# An antibody Fv against an actinomycete carrier domain

A tryptophan in a loop near the C-terminus marks this site on a carrier domain-containing protein from Actinomycetes. Nearby helices present a tyrosine, a phenylalanine and several small polar or acidic side chains to an antibody Fv. All structures and outcomes described here are computed predictions, and none has been checked by experiment.

Target sequence: MPDDIETIVRAALHEVAPDADLSALHPDADLRETLGLDSVDFLRLVELLSARTGHRVDEEDYPYLTTLAGAVSFLSWPPRR

Starting Fv: VH: QVQLQESGPGLVKPSETLSLTCTVSGFSISSADWHWVRQAPGKGLEWLGVISDEGDTAYNTPFTSRLTISVDTSKNQFSLKLSSVTAADTAVYYCARAKELLIDHWGQGTLVTVSS VL: EIVLTQSPDFQSVTPKEKVTITCRASQSVNDVIHWYQQKPDQSPKLLIKHTNTLLSGIPSRFSGSGSGTDFTLTINSLEAEDAATYYCQQYHIVTFTFGQGTKLEIK

Folding the sequences together gives this model.
């Protein structure tokens, strides 16, 4: 479910950026710029998301993870019904 | 050499169910996501829905009450049923393979006309 | 819901000219757009994936770029065989969305 995925994404973002105010995060805002993530932080985020969702995330998929909405959308595949 | 071939009746009466089958060759159906896309004469592409390699489906919102996509792995086929058709459902119907959230192979398309 | 709006809907073009087609998303979801080419009476085919990656066998005159809500497909020196309808596509929350298409015809 997208709601379950969003919770996972927000938790991973909190772990990577514990000082950030995620309640103010716009779904369309660039995650790396808004949260000040360097390359190491981003790779750690990818690792957390992959482990917790079971999604394989290859380097070519990284542009899908530019925003909160994009990350939730990407990690919501395949559909659940 | 992935190949996709649509088959089914080219003419369907209003209020009946449009039924198509896509036969997949050169690739295992259980290893990709499979889509139906249609194109009304002179119009653009309209995404209908998908069945995942795990058998889960998602449908474009206007079709959620009328559309069923299913897979038969033993025949390497997937199918579309669209119920309660009207003239607005006249279109070329494409089956398609998706990987990486894009469509990398398209069938040749089959025209289905809804008419009395 | 994502709406992809292409511009122009139609363009009459001359060989050798540079042609730019735009695709605008109604909201910024990600930086990934795919482009398809559909020649008359043919099935669509994938032309550019992941915004700017040309598929094997696609001529280098094609290029793609963009991010956020604004994406472009460019044909740097148009050839007659490029007369086709071009579609952008984006994935959002288990759905595929296509732009309405841009038809290029030769003058």
């Amino acid at each position: 479910m997208p709601d379950d995925i969003e919770t996972i994404v927000r938790a991973a973002l909190h772990e990577v950026a514990p000082d950030a105010d995620l309640s103010a995060l716009h779904p369309d805002a660039d995650l790396r710029e808004t949260l000040g993530l360097d390359s190491v932080d981003f790779l750690r985020l990818v690792e957390l998301l992959s482990a917790r969702t079971g999604h394989r995330v290859d380097e070519e998929d990284y542009p899908y993870l530019t925003t909160l909405a994009g990350a939730v959308s990407f990690l919501s595949w395949p559909p659940r019904r | 050499q992935v190949q996709l071939q649509e088959s089914g009746p080219g003419l369907v009466k209003p209020s009946e169910t449009l039924s198509l089958t896509c036969t997949v060759s050169g690739f295992s159906i259980s290893s990709a996501d499979w889509h139906w896309v249609r194109q009304a004469p002179g119009k653009g592409l309209e995404w209908l829905g998908v069945i995942s390699d795990e058998g889960d489906t998602a449908y474009n919102t206007p079709f959620t009450s009328r559309l069923t996509i299913s897979v038969d792995t033993s025949k390497n086929q997937f199918s579309l049923k669209l119920s309660s058709v009207t003239a607005a459902d006249t279109a070329v119907y494409y089956c398609a393979r998706a990987k990486e959230l894009l469509i990398d192979h398209w069938g040749q398309g089959t025209l289905v006309t809804v008419s009395s | 819901e994502i709406v992809l709006t292409q511009s122009p809907d139609f363009q009459s073009v001359t060989p050798k000219e540079k042609v730019t087609i735009t695709c605008r998303a109604s909201q910024s979801v990600n930086d990934v757009i795919h482009w398809y080419q559909q020649k008359p009476d043919q099935s669509p085919k994938l032309l550019i994936k992941h915004t700017n990656t040309l598929l094997s066998g696609i001529p280098s005159r094609f290029s793609g770029s963009g991010s956020g809500t604004d994406f472009t497909l460019t044909i740097n020196s148009l050839e007659a065989e490029d007369a086709a309808t071009y579609y952008c596509q984006q994935y959002h929350i288990v759905t595929f969305t296509f732009g309405q298409g841009t038809k290029l015809e030769i003058k």

HC and LC denote the binder's heavy and light chains, each numbered sequentially. Every variant is compared with the running best, which at first is the starting Fv.

## 1. HC p.Leu101Asn

HC Leu101, in CDR-H3, rests against target Tyr64, Phe74 and Trp77. Replacing it with asparagine brings a large predicted loss. The variant cannot be placed reliably on the target, probably because a polar amide is a poor substitute for leucine among aromatic rings.

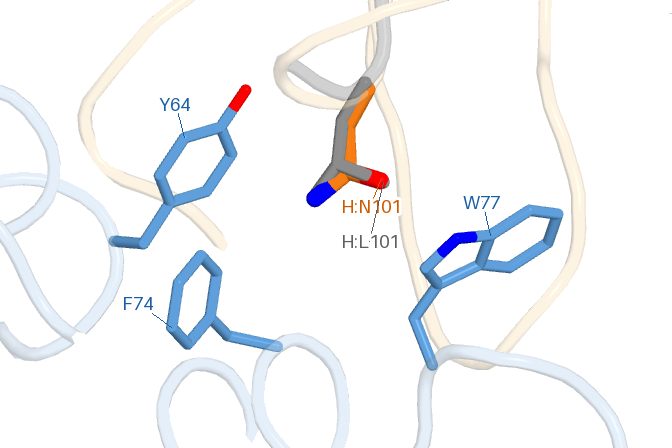
HC p.Leu101Asn laid onto the earlier pose, with the old side chain gray, the new one orange, and target Tyr64, Phe74 and Trp77 blue. The close-ups each come from a single predicted structure, whose polar contacts are dashed; the description keeps to bonds found in a majority of the models.

## 2. LC p.His92Trp

LC His92, in CDR-L3, only grazes target Ser73. Tryptophan is computed to be neutral, and histidine stays. The larger ring lies against target Ala69 and Ser73, so there appears to be room here but little reward for filling it.

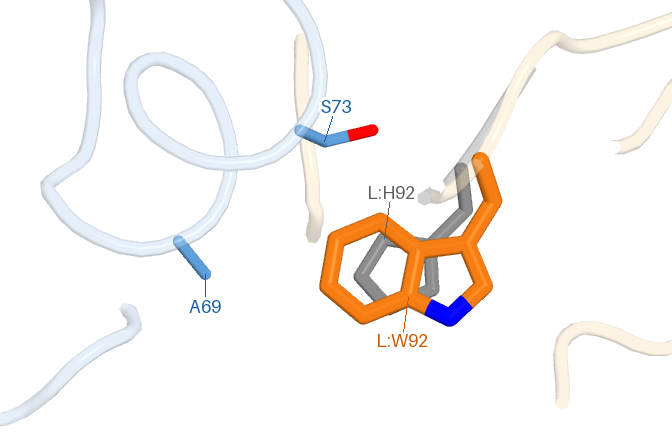
LC p.His92Trp with target Ala69 and Ser73.

## 3. HC p.Val50Phe

HC Val50, in CDR-H2, sits against target Trp77. The phenylalanine variant is a far poorer predicted binder. No dependable binding geometry emerges, which suggests that the space beside the indole suits valine better than a bulky ring.

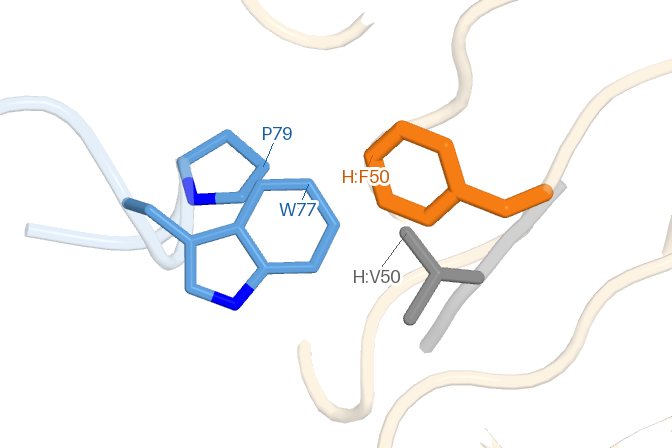
HC p.Val50Phe with target Trp77 and Pro79.

## 4. HC p.Asp56Glu

HC Asp56, also in CDR-H2, touches target Pro79. Lengthening it to glutamate leaves predicted binding about the same, and the substitution is not kept. The proline contact persists, while LC His50 parts from target Glu60. Either acid seems acceptable here.

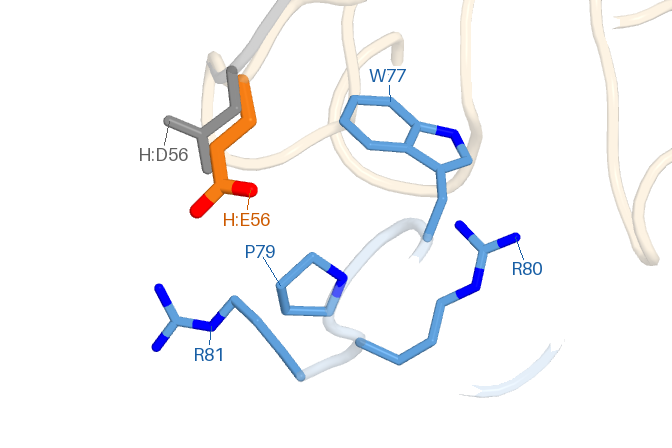
HC p.Asp56Glu with target Trp77, Pro79, Arg80 and Arg81.

## 5. LC p.Val32Tyr

LC Val32, in CDR-L1, nestles against target Pro63 and Tyr64. Tyrosine is computed to be strongly unfavorable. The arrangement of the complex becomes uncertain, plausibly because a phenol ring cannot fit where a compact side chain meets the helix.

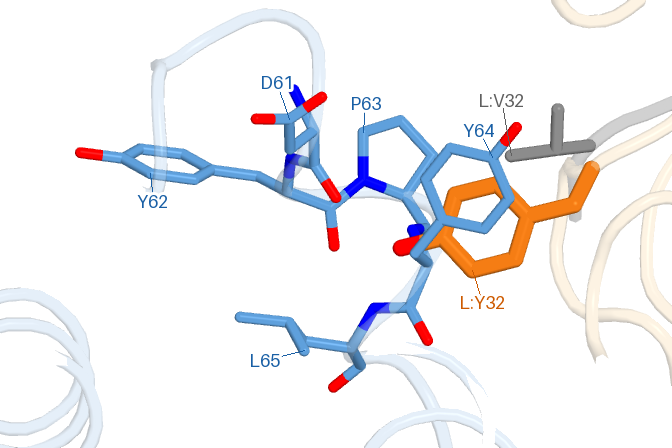
LC p.Val32Tyr laid onto the earlier pose, with target Asp61 through Leu65.

## 6. LC p.Asn30Arg

LC Asn30, in the same loop, lies against target Tyr64. Arginine produces a large predicted loss. With no trustworthy placement, its contacts cannot be assigned, but a long, charged side chain may be hard to accommodate where CDR-L1 runs so close to the target.

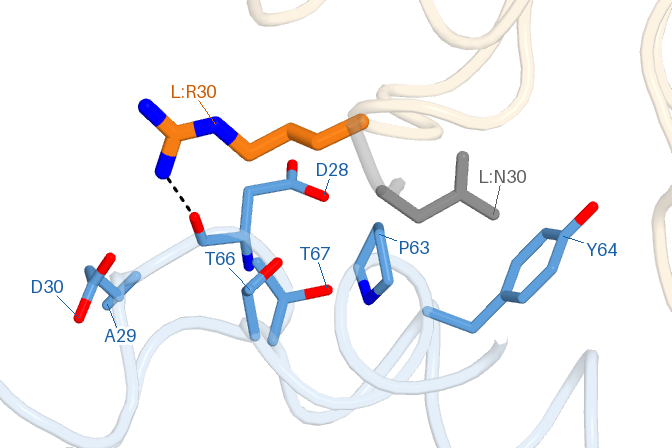
LC p.Asn30Arg with nearby target residues, including Asp28, Pro63, Tyr64 and Thr67.

## 7. LC p.Ile93Asn

LC Ile93, in CDR-L3, leans on target Ser73 and hydrogen-bonds to it through the backbone. Asparagine gives a predicted gain, and this variant becomes the running best. The packing disappears, the backbone bond remains, and neighboring LC His92 gains a hydrogen bond to Ser73. Removing the branched hydrophobe may let the loop settle around the serine hydroxyl.

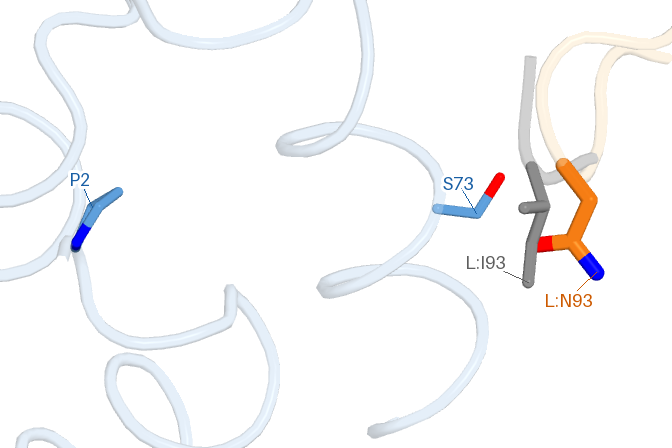
LC p.Ile93Asn with target Pro2 and Ser73.

## 8. LC p.Asn52Thr

LC Asn52, in CDR-L2, has no lasting contact with the target. Threonine is computed to be favorable and is carried forward alongside LC Asn93. It makes no consistent contact either, so the contacts leave this gain unexplained.

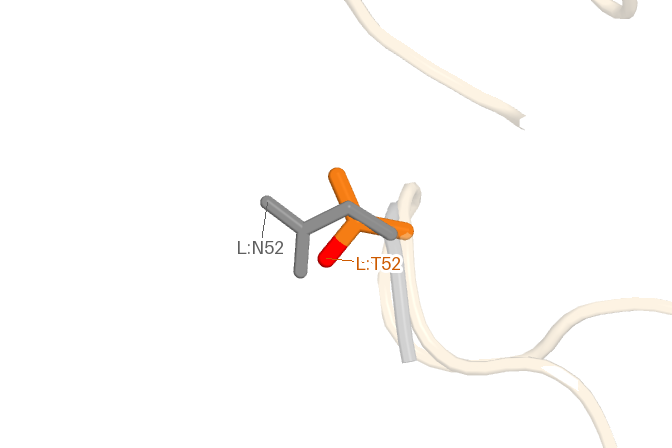
LC p.Asn52Thr, with no target residue near enough to be drawn.

## 9. LC p.Asp31Asn

LC Asp31, in CDR-L1, shares a backbone-to-backbone hydrogen bond with target Pro63. The asparagine variant is a poorer predicted binder. The bond survives, so the cost may lie in removing the negative charge, although no contact accounts for it.

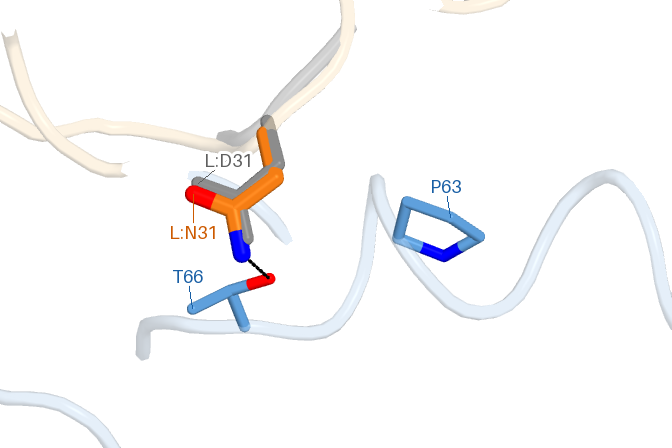
LC p.Asp31Asn with target Pro63 and Thr66.

## 10. LC p.Val29Asp

LC Val29, in CDR-L1, hydrogen-bonds through its backbone to target Thr67. Aspartate leads to a predicted loss. The bond holds, but the new carboxylate lies near target Asp28, making repulsion a likely cause. Across the interface, CDR-H2 packing shifts from target Trp77 toward Pro79, and HC Asp56 loses a salt bridge to target Arg81.

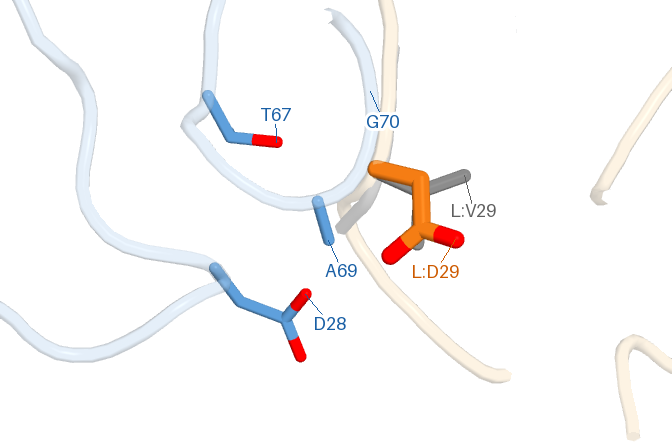
LC p.Val29Asp with target Asp28, Thr67, Ala69 and Gly70.

## 11. LC p.His92Leu

In the running best, LC His92 touches target Ala69 and hydrogen-bonds to Ser73. Leucine is computed to be unfavorable. It merely brushes Ser73, and its side chain cannot form a hydrogen bond. Since tryptophan is tolerated in the starting Fv, a flat ring with a polar nitrogen may suit this surface better than an aliphatic group.

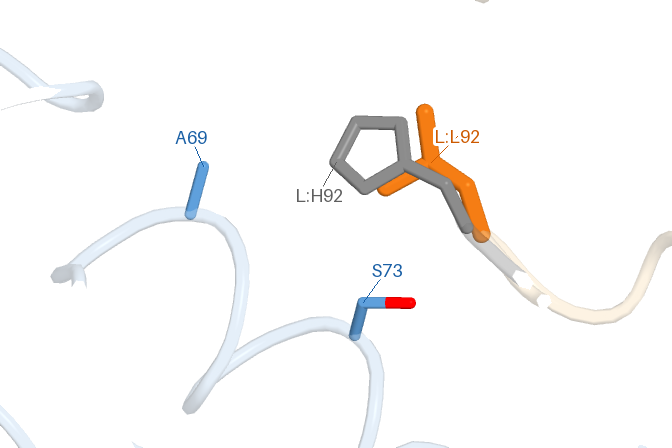
LC p.His92Leu with target Ala69 and Ser73.

## 12. LC p.Phe96Trp

LC Phe96, in CDR-L3, makes no persistent target contact. The tryptophan variant is a better predicted binder and becomes the running best. Its larger ring reaches target Trp77, against which HC Leu101 also packs once more. Fuller enclosure of the target indole probably outweighs the closer approach of HC Glu100 to the like-charged target Asp58 and Asp61.

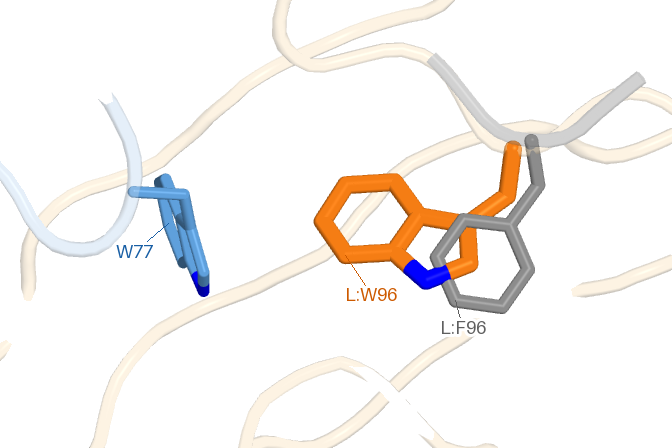
LC p.Phe96Trp with target Trp77.

## 13. LC p.Asn30Tyr

LC Asn30 still rests on target Tyr64. Tyrosine here is computed to be strongly unfavorable. It touches target Tyr64, Gly70 and Ser73, but LC Asp31 loses its backbone bond to Pro63, and LC His92 loses its hold on Ala69 and Ser73. As with arginine, excess size is the likely problem: the added contacts seem to come at the expense of neighboring ones.

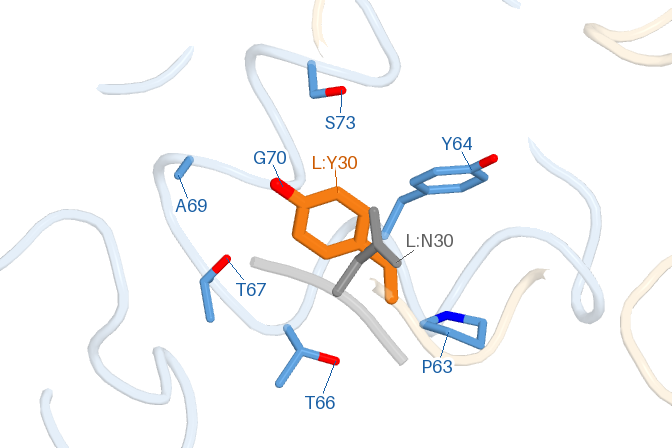
LC p.Asn30Tyr with nearby target residues, including Pro63, Tyr64, Gly70 and Ser73.

## 14. LC p.Tyr91Trp

LC Tyr91, in CDR-L3, lies against target Ser73 and Trp77 and hydrogen-bonds to the Ser73 backbone. Tryptophan causes a large predicted loss. Of these contacts it keeps only Trp77, which in turn loses its packing with HC Leu101 and LC Trp96. The substitution removes the tyrosine hydroxyl and probably distorts the pocket around the target indole.

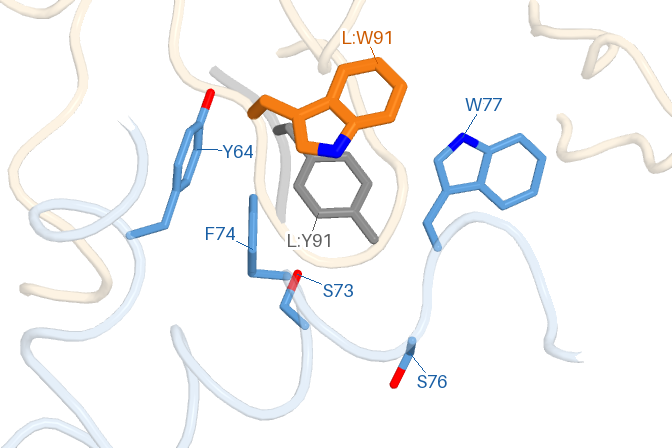
LC p.Tyr91Trp with target Tyr64, Ser73, Phe74, Ser76 and Trp77.

## 15. HC p.Val50Phe

This substitution recurs in an Fv that now carries LC Thr52, Asn93 and Trp96, with HC Val50 still against target Trp77. The result is a far poorer predicted binder. This time phenylalanine can be placed, touching target Trp77 and Pro79, but HC Ser52 leaves Trp77 and LC His92 loses its bond to target Ser73. Crowding would explain the loss in both backgrounds.

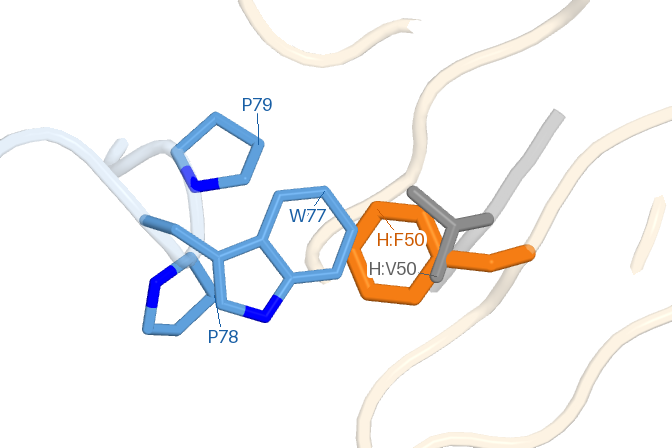
HC p.Val50Phe with target Trp77, Pro78 and Pro79.

## 16. HC p.Ile51Trp

HC Ile51, in CDR-H2, makes only glancing contact with target Trp77. Tryptophan is computed to be unfavorable. It finds no steady partner on the target, while HC Glu54 meets target Pro78 and packing against target Ser73 passes from LC Tyr91 to LC His92. The bulky ring may act indirectly by reshaping its own loop.

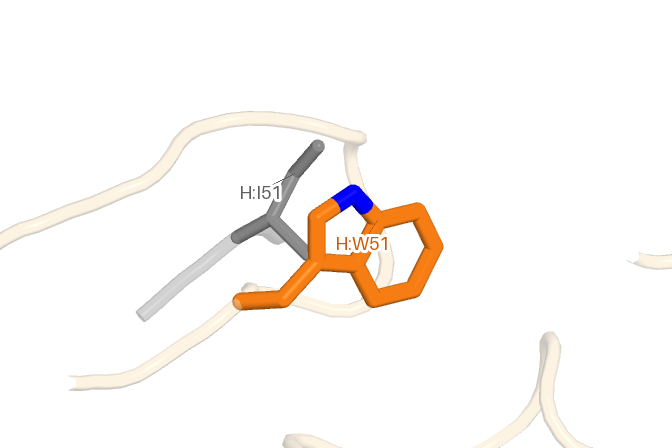
HC p.Ile51Trp, with no target residue near enough to be drawn.

## What this target wants from a binder

The best design overall is variant 12, which combines LC p.Ile93Asn, p.Asn52Thr and p.Phe96Trp. It is a far better predicted binder than the starting Fv, and its interface is modelled with confidence.

Final Fv: VH: QVQLQESGPGLVKPSETLSLTCTVSGFSISSADWHWVRQAPGKGLEWLGVISDEGDTAYNTPFTSRLTISVDTSKNQFSLKLSSVTAADTAVYYCARAKELLIDHWGQGTLVTVSS VL: EIVLTQSPDFQSVTPKEKVTITCRASQSVNDVIHWYQQKPDQSPKLLIKHTTTLLSGIPSRFSGSGSGTDFTLTINSLEAEDAATYYCQQYHNVTWTFGQGTKLEIK

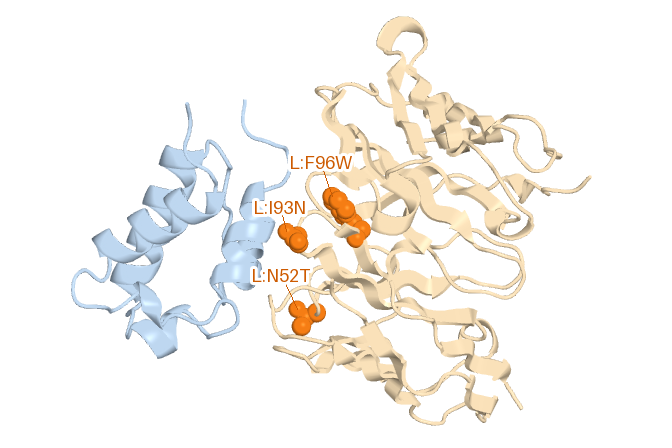
The final complex, with the target pale blue, the binder pale orange and the side chains that differ from the start as orange spheres.

The predictions favor a closely fitted pocket around target Trp77, with a small hydrophobe at HC 50, leucine at HC 101, tyrosine at LC 91 and tryptophan at LC 96. At target Ser73 they favor hydrogen bonding, supplied by LC Tyr91, LC His92 and the backbone of LC Asn93. Along target Pro63, Tyr64 and Thr67, compact residues at LC 30 and 32 appear to keep CDR-L1 close enough for its backbone bonds. Aspartate at LC 31 and threonine at LC 52 are preferred for reasons the contacts do not show, and either acid serves at HC 56 in the starting Fv.

The predictions argue against a polar amide at HC 101, an acid at LC 29 beside target Asp28, leucine at LC 92, and extra bulk at HC 50 or 51 and at LC 30, 32 or 91. A larger side chain is favored only where it reaches the target without displacing its neighbors.